# Antibody Fv changes at the interface with a DUF551 protein

The target was a DUF551 domain-containing protein from Pasteurellaceae.

Target sequence: MSKENNGWVSVEDRLPAIETDVLGLCNVLGKELILIVSLELADDECYFVAINHNGPDYENAIDVTHWRPLPEPPKED

Starting Fv, with heavy (HC) and light (LC) chains each numbered sequentially: VH: EVQLVQSGAEVKKPGESLRISCKGSGYSFLMSAISWVRQMPGKGLEWMGRIWPYWGETNYSPSFQGHVTLSADKSISTAYLQWSSLKASDTAIYYCARKQDRDVPGFGSWGQGTLVTVSS VL: DIQMTQSPSSLSASVGDRVTITCRASQSVSDNVNWYQQKPGKAPKLLIYAADNLVSGVPSRFSGRLSGTDFTLTISSLQPEDFATYYCQQRYNLPYTFGQGTKVEIK

Modelled complex:
């Protein structure tokens, strides 16, 4: 089986696809949070931003240590 | 802190191959592009190209397209500049460079330079 | 390619002089111009980014300005440690390009 940390991937090991919403383990104001984040490229850098479509990107780059794919929505069989 | 440490000086003959290296530390190697800059003796700075180490994607200056190859080894945080066949006009100092900080555009971090001498 | 035309190629100045170096872009580059200082045998050092923003730790005697496609670096009162070669660089489009450099020498 995979040696995944409960599905979490370290950004030092592997990055998600760019411009793709994922769950990110973040540090915001000293608190560890899980947010929906997206990896973006600009000016020779990759950086994560929170899924806040009302703000210009950038000034909201977030310190993300781990990520995982979004879970699929609940399904009824 | 960001540090870029380059391989040592090289003395080569025309037609020989060469690969020089730039090892990065103190930043996320996968999350930043790294550029190479040439400085011929007594001349100015010339941007040669950049590589995104995670994807291996490169952008070359037209002056260097087809003459050099940029590559990276993610497992040891190292970027490479390579020639398959050196020319005497390749005699120069070669720098690797990148941004120091995400918010400061420009090359704030530079390797110490690698002198490559190509003579018959 | 965007060409950065830097002038003068060299200049001689005395300690305390005001020195101005000009760089002209061949097309609009917005404010995407940086200035570097290089001393013999050393890697370049970033002084100014985005035309007029001073890098932390760089003395306030250095300043940058832009007008259209003309960019200037000014040293208000030249100091002994300022004798070096200076380069402008645009980062608006690939390939990134440098000016040819201005050597500032002691008179």

All structures and binding outcomes came from computational prediction, and none was measured.

## The heavy-chain loops and the target's Asp43–Glu45 patch

Candidate 1 combined HC Ser32Arg with LC Arg91Tyr. The serine had hydrogen-bonded to target Glu45, and the arginine had formed salt bridges with target Asp43 and Asp44. The modelled interaction got weaker than in the starting design, which remained the baseline. No reliable pose emerged, and neither change could be blamed alone.

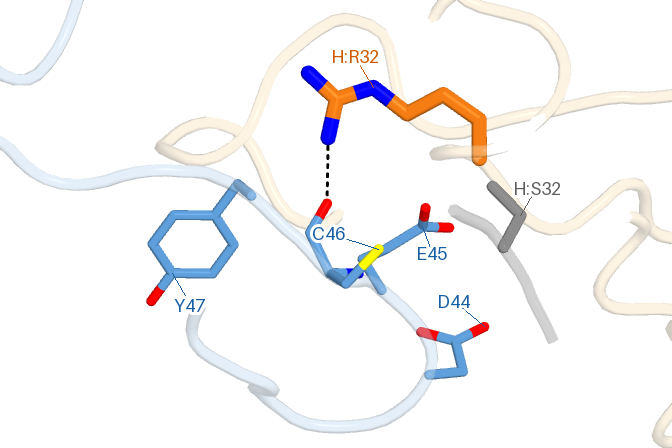
HC Ser32Arg is shown near target Asp44, Glu45, Cys46 and Tyr47, with the old side chain gray, the new one orange and target residues blue. Here and below, any dashes link polar atoms that lie close in one sampled model; only those that persist from model to model count as bonds in the text.

Candidate 2 carried HC Tyr54Asp/Asp101Ser. The tyrosine had rested against target Arg14 and Leu15, hydrogen-bonding to the latter's backbone, while the aspartate had no steady contact. The modelled interaction became much stronger, making this the baseline. HC Asp54 kept the tyrosine's contacts, HC Ser101 grazed target Glu45, and HC Leu30 reached target Asp13. A better fit at HC 54 or less repulsion near the acidic patch may have helped.

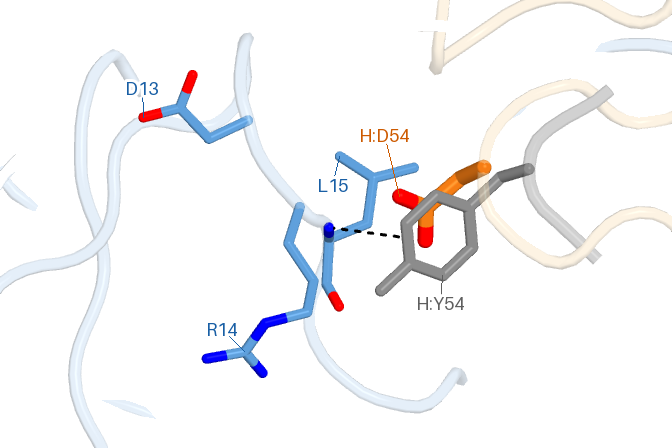
HC Tyr54Asp is shown beside target Asp13, Arg14 and Leu15.

In candidate 3, HC Ser28Thr/Trp52Phe replaced a serine without a steady partner and a tryptophan touching target Leu41 and Asp43 through Cys46. The modelled interaction strengthened, and both changes were kept. HC Thr28 met target Val11, plausibly through its added methyl group, while HC Phe52 retained target Leu41 and Asp44. Their contributions were not separated.

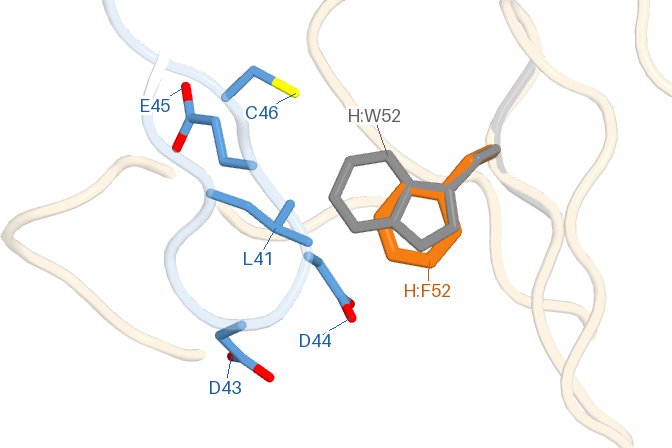
HC Trp52Phe appears with target Leu41 and Asp43 through Cys46.

Candidate 4, HC Arg50Val/Ser101Asn, replaced an arginine salt-bridged to target Asp43 and Asp44 and a serine grazing target Glu45. A much weaker modelled interaction followed, with no dependable pose. Losing a positive charge beside two carboxylates was a likely cause, though it was not isolated.

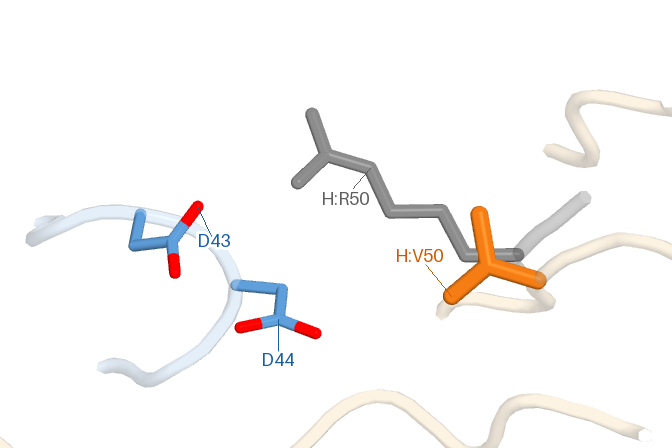
HC Arg50Val is drawn with target Asp43 and Asp44.

## Around the target's Val11–Leu15 loop and the acidic patch

Candidate 5 made the single change HC Leu30Phe, where leucine had lain along target Glu12, Asp13, Arg14 and Leu15. The modelled interaction weakened sharply. Phenylalanine touched target Val11, Glu12 and Leu15, and HC Thr28 lost its contact with target Val11. The rigid ring probably followed this loop less closely.

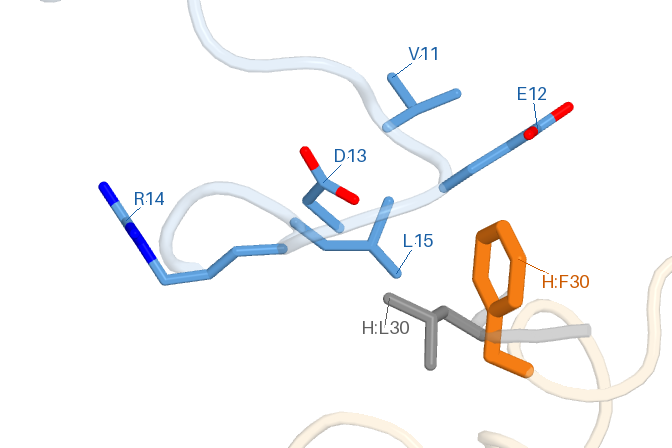
HC Leu30Phe is shown along target Val11 through Leu15.

Candidate 6 was the reversion HC Asp54Tyr, at a residue contacting target Arg14 and Leu15. It made the modelled interaction much weaker. Tyrosine kept both contacts and the backbone hydrogen bond, but HC Leu30 lost target Arg14 and HC Arg98 lost its salt bridge to target Glu45. The bulkier residue may have shifted the surrounding loops.

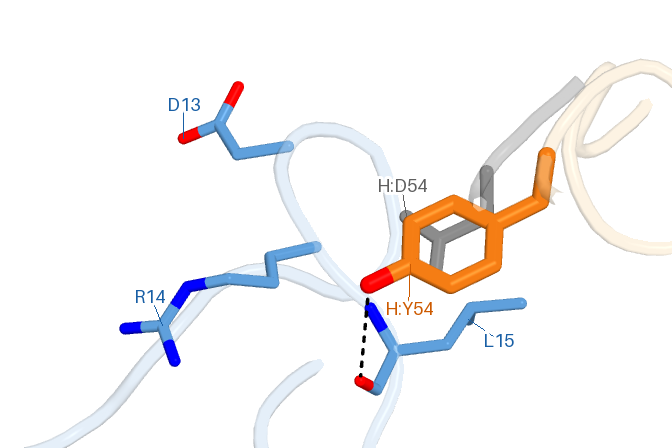
HC Asp54Tyr appears beside target Asp13, Arg14 and Leu15.

Candidate 7, HC Leu30Gly/Ser101His, altered the leucine spanning target Glu12 to Leu15 and the serine near target Glu45. The modelled interaction was far weaker than the baseline's. Glycine only brushed target Leu15 and Cys46, and histidine found no steady partner. Loss of the leucine's packing was a plausible cause, although histidine could have contributed.

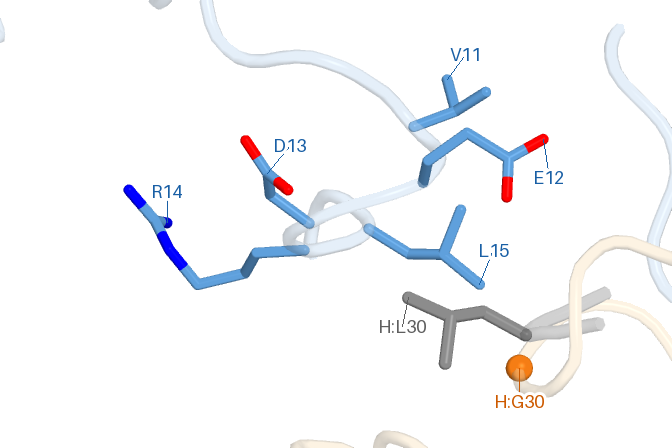
HC Leu30Gly is drawn with target Val11 through Leu15.

In candidate 8, HC Arg50Trp/Arg98Asn replaced two arginines, the first paired with target Asp43 and Asp44 and the second with target Glu45. The modelled interaction weakened greatly, and the Fv could not be placed with confidence. As in candidate 4, this suggested that the acidic patch favored positive partners, though tryptophan's bulk may also have mattered.

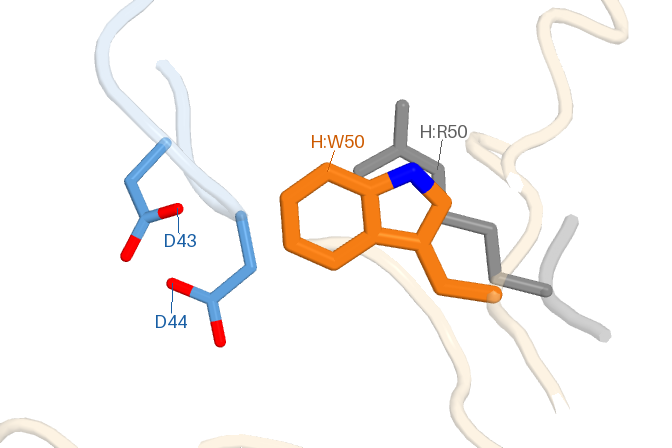
HC Arg50Trp is shown with target Asp43 and Asp44.

Candidate 9 introduced HC Thr28Val/Asp54Asn, where threonine had touched target Val11 and aspartate target Arg14 and Leu15. The modelled interaction was essentially unchanged, and the baseline stood. Valine still met target Val11, while asparagine kept only the packing against target Leu15. Unless the changes offset each other, compactness seemed more important than charge at HC 54. The HC Arg98 salt bridge also disappeared, without evident cost.

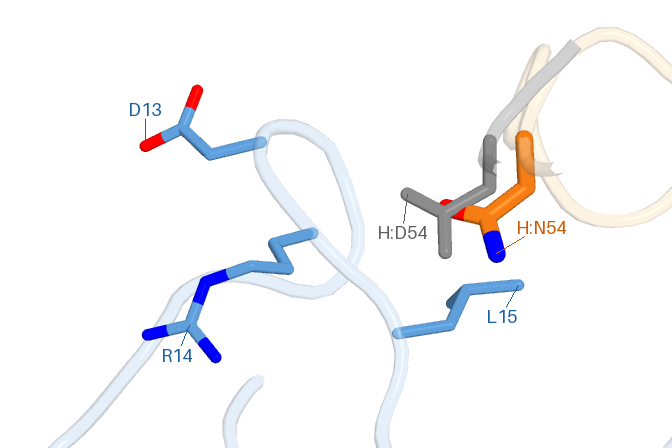
HC Asp54Asn appears with target Asp13, Arg14 and Leu15.

## The target's Leu41–Cys46 segment

Candidate 10, HC Trp55Ile, replaced a ring lying against target Cys46. The result was a much weaker modelled interaction. Isoleucine met target Leu41 instead, and HC Thr28, Leu30 and Arg98 lost contacts with target Val11, Arg14 and Glu45, respectively. The broad indole may have helped seat the whole Fv.

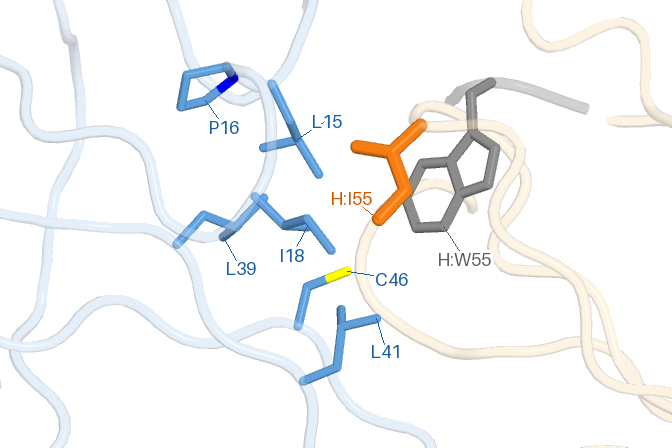
HC Trp55Ile is shown among target Leu15, Pro16, Ile18, Leu39, Leu41 and Cys46.

Candidate 11 carried HC Ala33Tyr. Alanine had sat against target Asp44, with a hydrogen bond joining their backbones. The modelled interaction became far weaker. No trustworthy pose was available, but such a close backbone approach probably left no room for a ring.

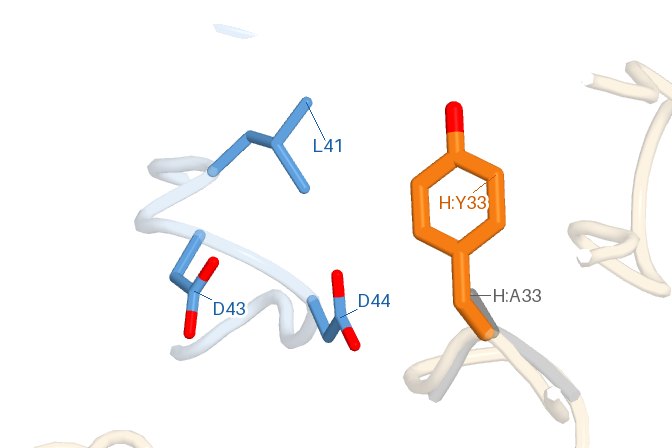
HC Ala33Tyr is drawn near target Leu41, Asp43 and Asp44.

Candidate 12 was HC Lys99Tyr. Lysine had formed a salt bridge with target Asp43, hydrogen-bonded to the target Ala42 backbone and touched target Asp44 and Glu45. The modelled interaction got stronger, and this became the baseline. Tyrosine hydrogen-bonded to target Asp43 and lay against all three acidic residues. That fit apparently outweighed the lost charge and the loss of a salt bridge between LC Arg91 and target Asp44.

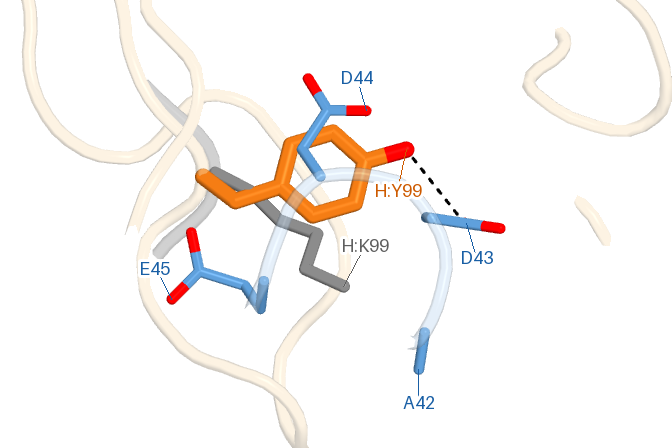
HC Lys99Tyr appears with target Ala42 through Glu45.

## Binder positions facing target Leu15 and the acidic patch

Candidate 13, HC Asp54Tyr/Ser101Glu, changed the aspartate against target Arg14 and Leu15 and the serine grazing target Glu45. The modelled interaction weakened markedly. Both new residues kept those contacts, but HC Leu30 lost target Glu12 and HC Tyr99 lost its hydrogen bond. Given candidate 6, the tyrosine at HC 54 could have sufficed, leaving the glutamate's effect unresolved.

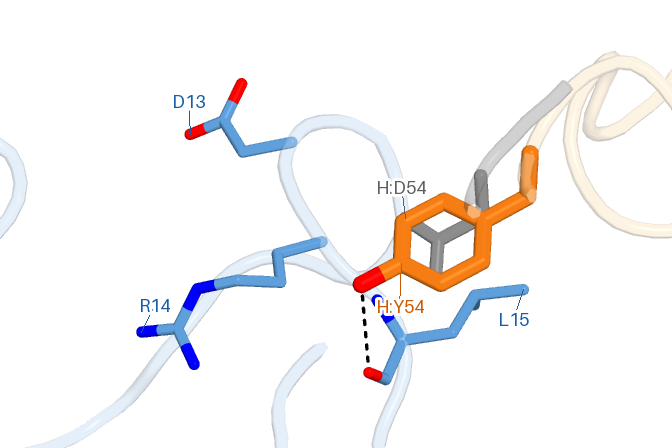
HC Asp54Tyr is drawn with target Asp13, Arg14 and Leu15.

Candidate 14 paired HC Leu30Val with LC Arg91Tyr. Leucine had covered target Glu12 to Leu15, and arginine had been salt-bridged to target Asp43. Together they gave a weaker modelled interaction. Valine reached only target Leu15, and tyrosine scarcely met target Asp43, so shorter reach, lost charge or both were likely responsible.

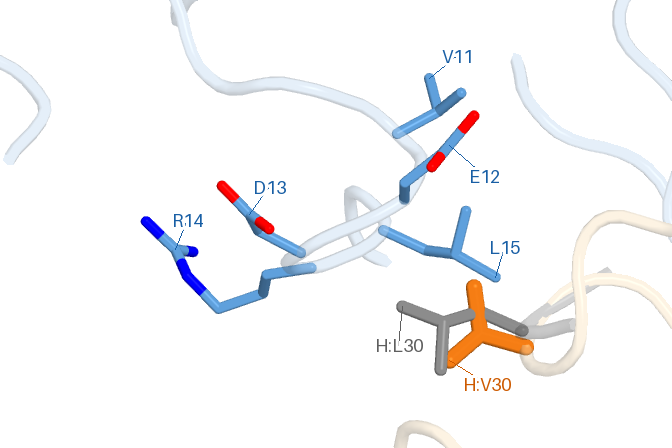
HC Leu30Val is shown along target Val11 through Leu15.

Candidate 15, HC Ser35Val, altered a serine in marginal contact with target Asp44. The modelled interaction came out weaker. Valine's contact was equally marginal and did not explain the result. An indirect shift was possible, since HC Ser32 and HC Arg98 lost their bonds to target Glu45, although other contacts formed.

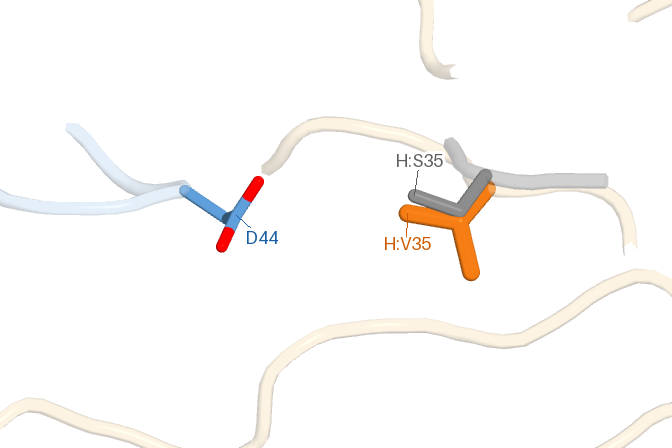
HC Ser35Val appears beside target Asp44.

## The interface as a whole

Candidate 12 was the best overall. It carried HC Ser28Thr/Trp52Phe/Tyr54Asp/Lys99Tyr/Asp101Ser with an unchanged LC, and its confidently modelled interaction was much stronger than the starting design's.

Final sequence: VH: EVQLVQSGAEVKKPGESLRISCKGSGYTFLMSAISWVRQMPGKGLEWMGRIFPDWGETNYSPSFQGHVTLSADKSISTAYLQWSSLKASDTAIYYCARYQSRDVPGFGSWGQGTLVTVSS VL: DIQMTQSPSSLSASVGDRVTITCRASQSVSDNVNWYQQKPGKAPKLLIYAADNLVSGVPSRFSGRLSGTDFTLTISSLQPEDFATYYCQQRYNLPYTFGQGTKVEIK

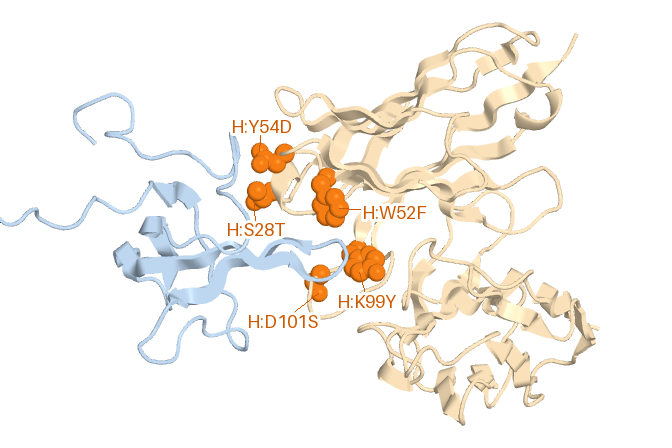
The final complex is shown with the target pale blue, the binder pale orange and side chains that differ from the start as orange spheres.

At the target's Asp43–Glu45 patch, the predictions favored tyrosine over lysine at HC 99, a small residue at HC 33 and serine over valine at HC 35. They also favored keeping arginines at HC 50, HC 98 and LC 91, although none was changed alone and the HC 98 salt bridge seemed dispensable in one candidate.

Along the target's Val11–Leu15 loop, they favored leucine at HC 30 and a compact polar residue at HC 54, with threonine or valine accepted at HC 28. Against target Leu41 and Cys46, phenylalanine appeared sufficient at HC 52, and tryptophan was preferred to isoleucine at HC 55. The predictions argued against aromatic rings at HC 30, 33 and 54 and, less certainly, against shortening HC Leu30, placing arginine at HC 32 or removing the arginines facing the acidic patch.